User: How can an antibody grip a surface crowded with carboxylates, which need polar partners to replace the water they give up? The target is an acyl carrier protein from Actinomycetes.

Target sequence: MRTEHTNVSDHTAALIEIWCEVLEEADLDETSDLFENGATSLDVLKIVARVYDVLGVDLRPREVFTHASPQSLLAYIETSHA

Starting antibody Fv: VH: QVQLQESGPGLVKPSETLSLTCTVSGFSISVHRLHWVRQAPGKGLEWLGVIFGWGKTYYNTPFTSRLTISVDTSKNQFSLKLSSVTAADTAVYYCARFRHNDGGHWGQGTLVTVSS VL: EIVLTQSPDFQSVTPKEKVTITCRASQSVRNSLHWYQQKPDQSPKLLIKHATTLLSGIPSRFSGSGSGTDFTLTINSLEAEDAATYYCQQTKKWPLTFGQGTKLEIK

This is the structural model for those sequences.
Amino acid sequence: MRTEHTNVSDHTAALIEIWCEVLEEADLDETSDLFENGATSLDVLKIVARVYDVLGVDLRPREVFTHASPQSLLAYIETSHA
Amino acid sequence: QVQLQESGPGLVKPSETLSLTCTVSGFSISVHRLHWVRQAPGKGLEWLGVIFGWGKTYYNTPFTSRLTISVDTSKNQFSLKLSSVTAADTAVYYCARFRHNDGGHWGQGTLVTVSS
Amino acid sequence: EIVLTQSPDFQSVTPKEKVTITCRASQSVRNSLHWYQQKPDQSPKLLIKHATTLLSGIPSRFSGSGSGTDFTLTINSLEAEDAATYYCQQTKKWPLTFGQGTKLEIK
């Protein structure tokens, strides 16, 4: 669910937790690149699904491949879905 | 001000279910991960598990069959249930947010004694 | 599961002496290793995050070093108030784990 009361730091925190969940890592941050942390193409699909479930944003896998950190993906989302 | 506070019965009978609630103020639990840790008297810290604000959980291996952590975002609370308790489950139970960049926040802890 | 082994388990120390506590991880945790102090009847208190970063308000006599698998907490000139149990914690992988603890006493 995406709402107007959700601020940027809440979306950043959510993306970090999605990265951690999918990669089975516990100590990632907003700069953590999926592929530097061992992500597979299957993990990208999991990211797409989890972003939809948590944030309500419908991403293509290519967009996650291109914007492979929480902060870069959020920046893309904000400029493309504003 | 961030605060976490454990509450629940201090005495539980063997074979029953230990049930605790952590009440949170100063932040919304919906986007954070929240942990339970326990410490048996005179012993070390034992991580029990975590819940993400949207419900995903990870449990420490010995507890996967007995432990349930749940969240109630409308009350800004999360809870622990540990089934089939024995005297070995006697401990101080802490709820915590480990967010190490701000020093983390722990509840004050609550002692639960398992005794007939 | 990543096992953290602290050394020593217990140490009796004279004030003003240097204290060194080690933590060894069974596999690399990079810098996802943190140090806590716990005094009797209190919640743990974070001293050092990410192996080397001292938290605000923690005395400068505390320092941390290491990365990967071998980590050290140093108290450069022990004060009486430093009598406590110290724990390392890794946050690299689930399940999160703590070391078994190191108890410091004042002679």

Reply: The site combines a helical face with an acidic loop. Heavy-chain aromatics cover the helical part, where heavy-chain Arg33 pairs with target Glu17, while the light chain meets target Glu25, Ala26 and Asp27 in the loop. Numbering is sequential along each chain. All structures and binding outcomes here are computed, not measured.

User: With this design as the parent, what do heavy-chain F52Y and light-chain S32D do?

Reply: Phe52 rests against target Glu17, and Ser32 hydrogen-bonds to target Asp27. The variant scores level with the parent, which stays. Tyr52 adds a hydrogen bond to the backbone of target Glu21, but Asp32 brings negative charge near target Glu25 and Asp27, so the effects may cancel.

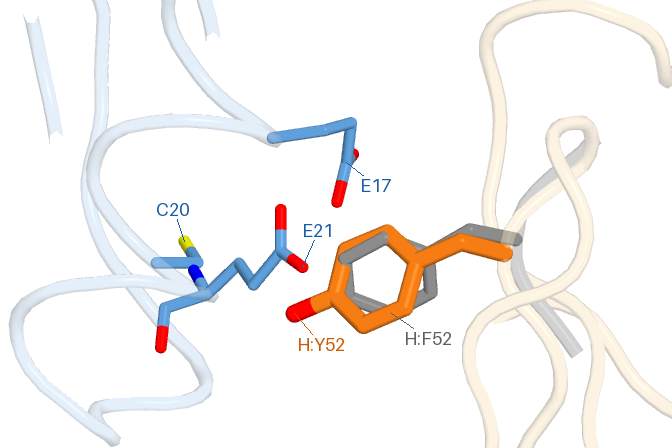
Heavy-chain F52Y, with the old side chain gray, the new one orange, and target Glu17, Cys20 and Glu21 blue. The close-ups each come from a single predicted structure, whose polar contacts are dashed; the text counts only contacts that most of the models share.

User: What about light-chain K93N and L96S?

Reply: In CDR-L3, Lys93 forms a salt bridge with target Glu25, and Leu96 grazes target Ala26. The variant is a poorer predicted binder. It has no reliable modelled pose, so lost charge and hydrophobic bulk are only possible causes.

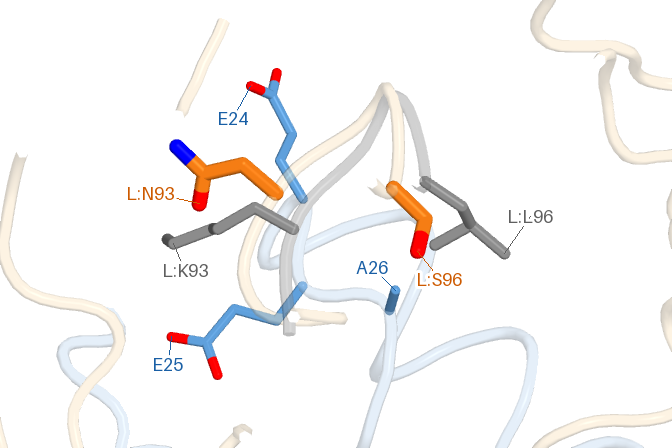
Light-chain K93N and L96S beside target Glu24, Glu25 and Ala26.

User: And light-chain T91V with L96R?

Reply: Thr91 hydrogen-bonds to target Asp27 through both backbone and side chain, while Leu96 borders target Ala26. These mutations are expected to hurt. The geometry is uncertain, but valine lacks the hydroxyl, and arginine may fit badly where leucine sits.

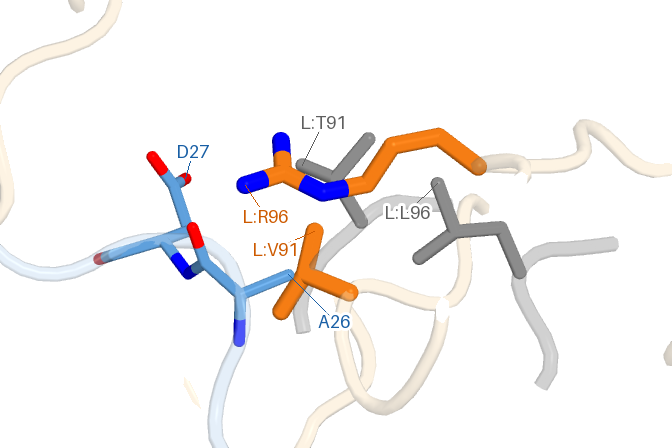
Light-chain T91V and L96R near target Ala26 and Asp27.

User: How do light-chain T91S and K92E fare?

Reply: Next to Thr91 and its hold on target Asp27, Lys92 makes a salt bridge to target Glu25 and a backbone hydrogen bond to target Ala26. The pair is predicted to destabilize the complex. No dependable structure emerges, though the acidic loop would plausibly repel a glutamate.

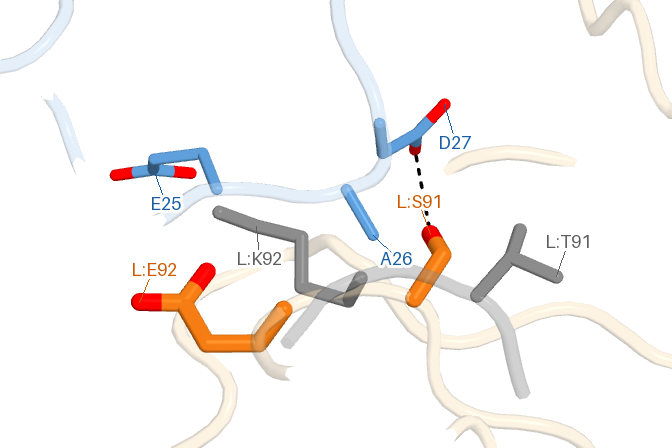
Light-chain T91S and K92E with target Glu25, Ala26 and Asp27.

User: What happens with light-chain R30S and H50W?

Reply: Arg30 in CDR-L1 brushes target Asn37, and His50 in CDR-L2 hydrogen-bonds to target Asp27. The variant scores below the parent and cannot be placed with confidence. Tryptophan may crowd the aspartate, and removing arginine may reduce attraction to the acidic surface.

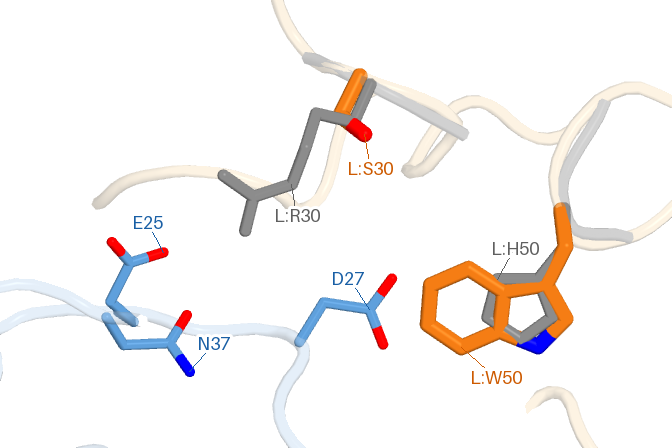
Light-chain H50W and R30S laid onto the parent's pose, with target Glu25, Asp27 and Asn37.

User: And light-chain T91S with K92Q?

Reply: The contacts at stake are again Thr91 with target Asp27 and Lys92 with target Glu25 and Ala26. This variant is expected to be a weaker binder, and its pose is unresolved. Glutamine is neutral, so losing the salt bridge may be enough, although T91S could be responsible in both variants that contain it.

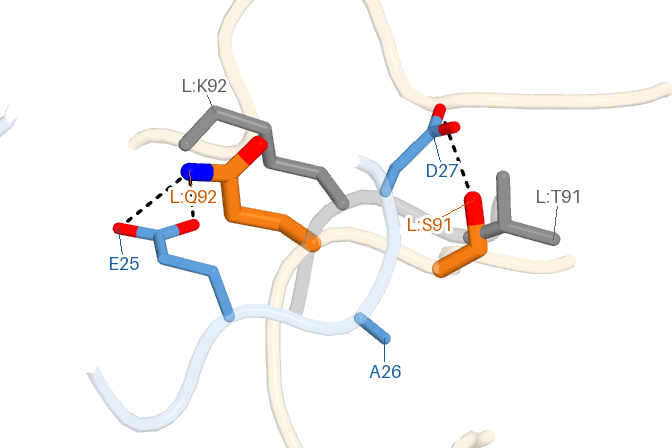
Light-chain T91S and K92Q beside target Glu25, Ala26 and Asp27.

User: What do heavy-chain Y58F and light-chain S32H change?

Reply: Tyr58 in CDR-H2 lightly contacts target Glu21, and Ser32 bonds to target Asp27. Predicted binding is about the same, so the parent stays. His32 preserves the hydrogen bond, Phe58 lies against target Glu24, and heavy-chain Trp54 reaches target Ile18 and Arg50. The added contacts bring no evident benefit.

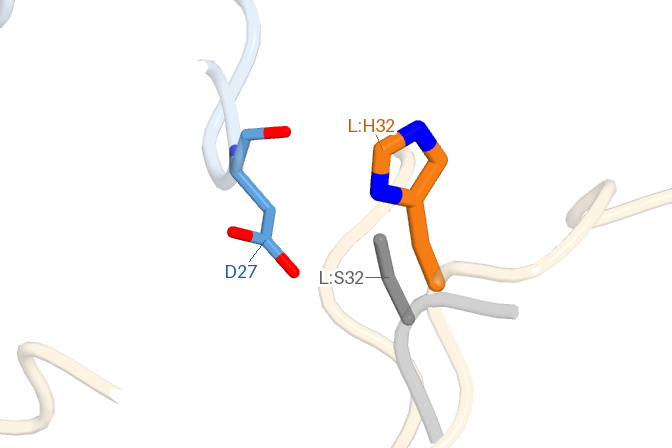
Light-chain S32H next to target Asp27.

User: How about light-chain S32Q and K93R?

Reply: Ser32 engages target Asp27, and Lys93 pairs with target Glu25. The variant is a poorer predicted binder, with no trustworthy pose. Since charge is conserved, side-chain size or shape may be the difficulty.

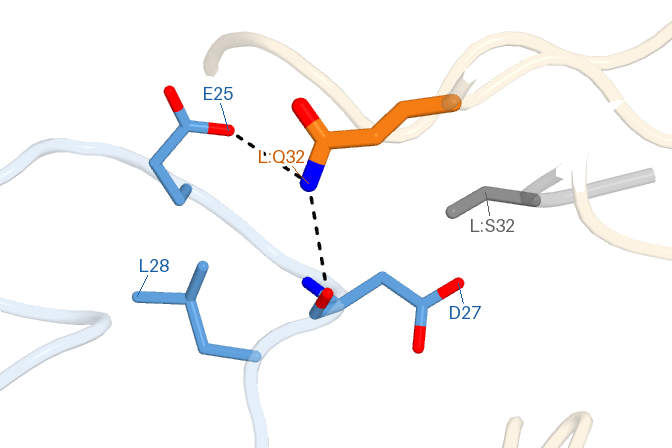
Light-chain S32Q among target Glu25, Asp27 and Leu28.

User: What if light-chain K93R comes with heavy-chain K56N?

Reply: Lys93 has its salt bridge to target Glu25, and Lys56 leans on target Glu21. This variant scores alongside the parent and is not carried forward. Asn56 hydrogen-bonds to Glu21, while Arg93 only skims target Leu23, Glu24 and Glu25. That salt bridge seems dispensable here, which points to S32Q, or the combination, in the previous variant.

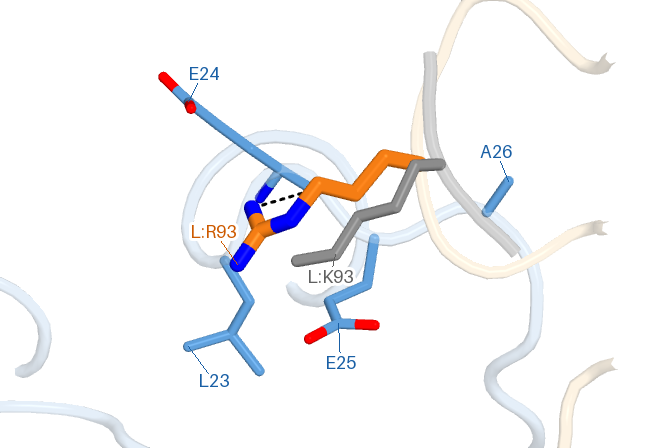
Light-chain K93R with target Leu23, Glu24, Glu25 and Ala26.

User: And heavy-chain F52Y with light-chain H50K?

Reply: Phe52 contacts target Glu17, and His50 bonds to target Asp27. The mutations are expected to make little difference, and the parent stays. Tyr52 spans target Glu17 and Glu21, and Lys50 forms a salt bridge with Asp27. The cost of stripping water from those charges may offset their attraction.

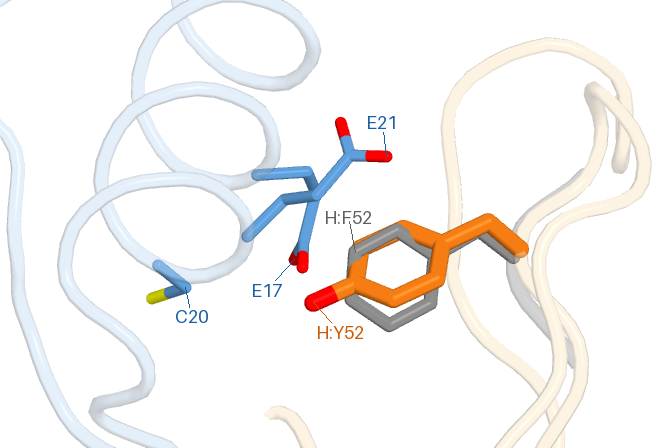
Heavy-chain F52Y near target Glu17, Cys20 and Glu21.

User: What comes of heavy-chain K56L and light-chain K93H?

Reply: Lys56 touches target Glu21, and Lys93 pairs with target Glu25. Replacing both is predicted to destabilize the complex. The new contacts cannot be assigned, but giving up two positive charges probably costs attraction to this acidic site.

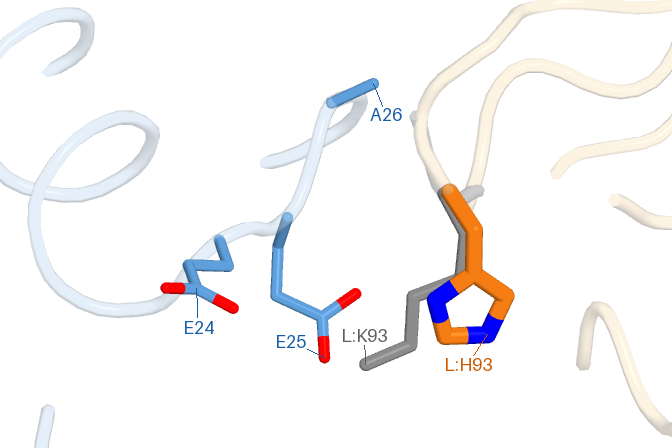
Light-chain K93H beside target Glu24, Glu25 and Ala26.

User: And light-chain R30E with S32N?

Reply: Arg30 just reaches target Asn37, and Ser32 bonds to target Asp27. The variant scores below the parent, without a settled pose. Charge reversal is a plausible cause, consistent with the R30S variant, but neither isolates position 30.

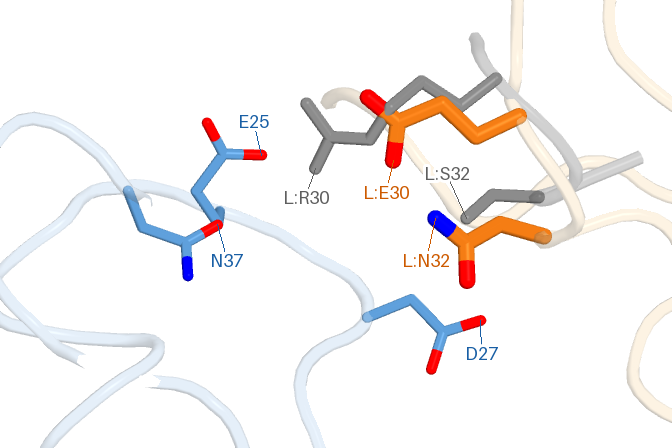
Light-chain S32N and R30E with target Glu25, Asp27 and Asn37.

User: What about heavy-chain W54Y and Y58F?

Reply: Trp54 covers target Ala14, Glu17 and Val54, while Tyr58 grazes target Glu21. The variant is a comparable predicted binder, so the parent stays. The pose shifts, with Tyr54 against target Arg50 and Val54, and Phe58 against target Glu24. Heavy-chain Lys56 gains a salt bridge to Glu24, heavy-chain Phe52 trades Glu17 for Glu21, and heavy-chain Val31 leaves target Asp10. Gains and losses appear to balance.

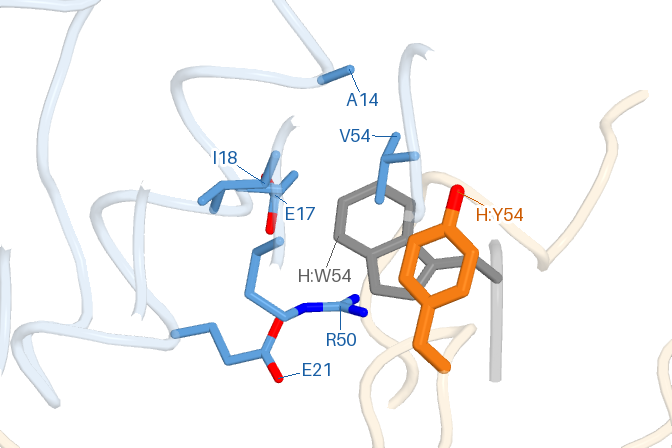
Heavy-chain W54Y among target Ala14, Glu17, Ile18, Glu21, Arg50 and Val54.

User: How do heavy-chain Y58F and N101Y fare?

Reply: Tyr58 sits at the edge of target Glu21, and Asn101 in CDR-H3 has no lasting target contact. The variant is expected to be a stronger binder and becomes the parent. Phe58 meets target Glu24, and Tyr101 brushes target Ile16. Heavy-chain Val31, Phe52 and Trp54 gain contacts with target Ala14, Glu21 and Ile18, respectively, suggesting a closer fit along the helix. The other Y58F variants bring no gain, which hints at a role for Tyr101, though it is never tested alone.

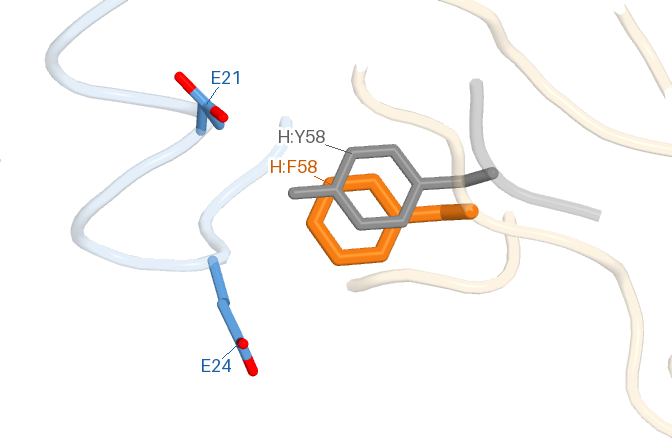
Heavy-chain Y58F with target Glu21 and Glu24.

User: On this parent, what do heavy-chain R33S and D102G do?

Reply: Arg33 in CDR-H1 forms a salt bridge with target Glu17, touches target Cys20 and hydrogen-bonds to the backbone of target Ala26. Asp102 in CDR-H3 has no consistent contact. The variant scores far above the parent and replaces it. Ser33 hydrogen-bonds to Glu17 through backbone and side chain, while Gly102 makes no steady contact. Heavy-chain Arg99 gains contact with target Ile16, and light-chain Lys93 loses its packing against target Glu25. A small serine may accommodate Glu17 better, and removing aspartate may ease repulsion, but the contributions cannot be separated.

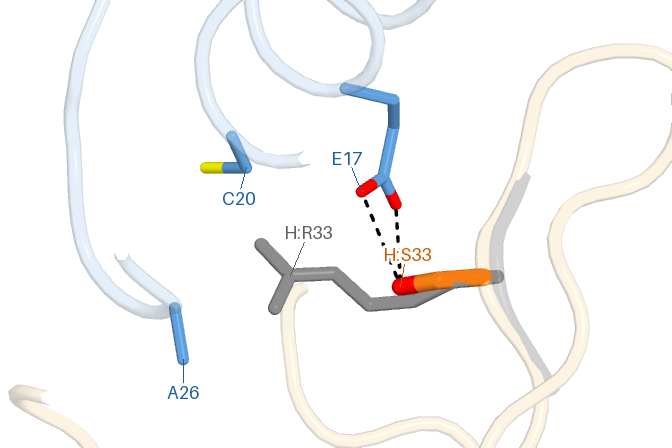
Heavy-chain R33S near target Glu17, Cys20 and Ala26.

User: And heavy-chain G103P with light-chain W94F?

Reply: Gly103 has no stable target contact, and Trp94 lies against target Glu24 and Ala26. The pair is expected to help and is carried forward. Phe94 keeps those contacts, adds target Glu25 and makes a backbone hydrogen bond with Glu24. Pro103 gains no steady contact itself, but heavy-chain His100 now hydrogen-bonds to target Asp27 and touches target Leu28. Heavy-chain Arg99 loses target Ile16 and Glu17, including a salt bridge. Proline may reshape CDR-H3, while the smaller ring may let CDR-L3 settle closer.

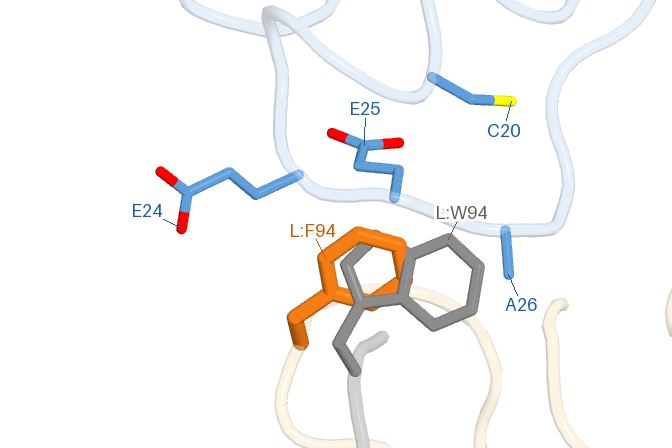
Light-chain W94F with target Cys20, Glu24, Glu25 and Ala26.

User: Which design ranks highest overall?

Reply: The one carrying heavy-chain R33S, Y58F, N101Y, D102G and G103P with light-chain W94F. It is a far better predicted binder than the start. Its interface is modelled with confidence, and there heavy-chain Tyr101 lies against target Asp29 and hydrogen-bonds to target Glu30.

Final sequence: VH: QVQLQESGPGLVKPSETLSLTCTVSGFSISVHSLHWVRQAPGKGLEWLGVIFGWGKTFYNTPFTSRLTISVDTSKNQFSLKLSSVTAADTAVYYCARFRHYGPGHWGQGTLVTVSS VL: EIVLTQSPDFQSVTPKEKVTITCRASQSVRNSLHWYQQKPDQSPKLLIKHATTLLSGIPSRFSGSGSGTDFTLTINSLEAEDAATYYCQQTKKFPLTFGQGTKLEIK

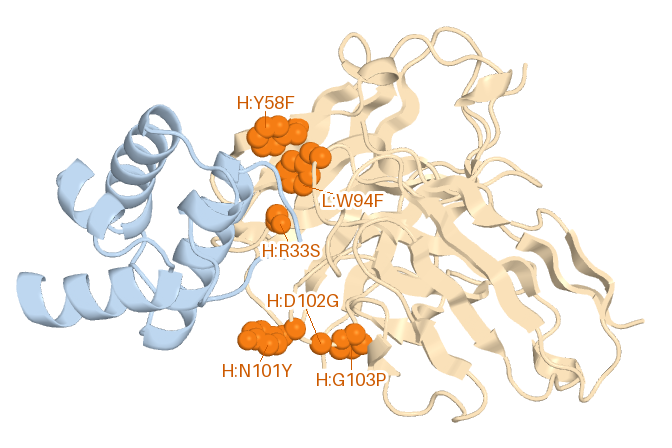
The whole final complex, with the target pale blue, the binder pale orange and side chains that differ from the start as orange spheres.

User: What does this target want from a binder?

Reply: On the helical face, the predictions favor aromatics at heavy-chain 52, 54 and 58, covering target Glu17, Ile18, Glu21 and neighbouring Glu24, with a small hydrogen-bonding residue at heavy-chain 33 facing Glu17. Along the loop, they favor hydrogen-bond donors for target Asp27 at light-chain 32 and 50 and heavy-chain 100, lysine at light-chain 92 for target Glu25, and phenylalanine at light-chain 94. Tyrosine, glycine and proline are favored at heavy-chain 101 to 103. Because the mutations come in pairs, each individual preference is an inference.

The predictions argue against replacing light-chain Thr91 or Leu96, removing positive charge from light-chain 30, 92 or 93, or putting tryptophan at light-chain 50. Yet they do not reward every salt bridge: they favor positive light-chain residues around the acidic loop, combined with aromatic packing and well-placed neutral hydrogen bonds to its carboxylates.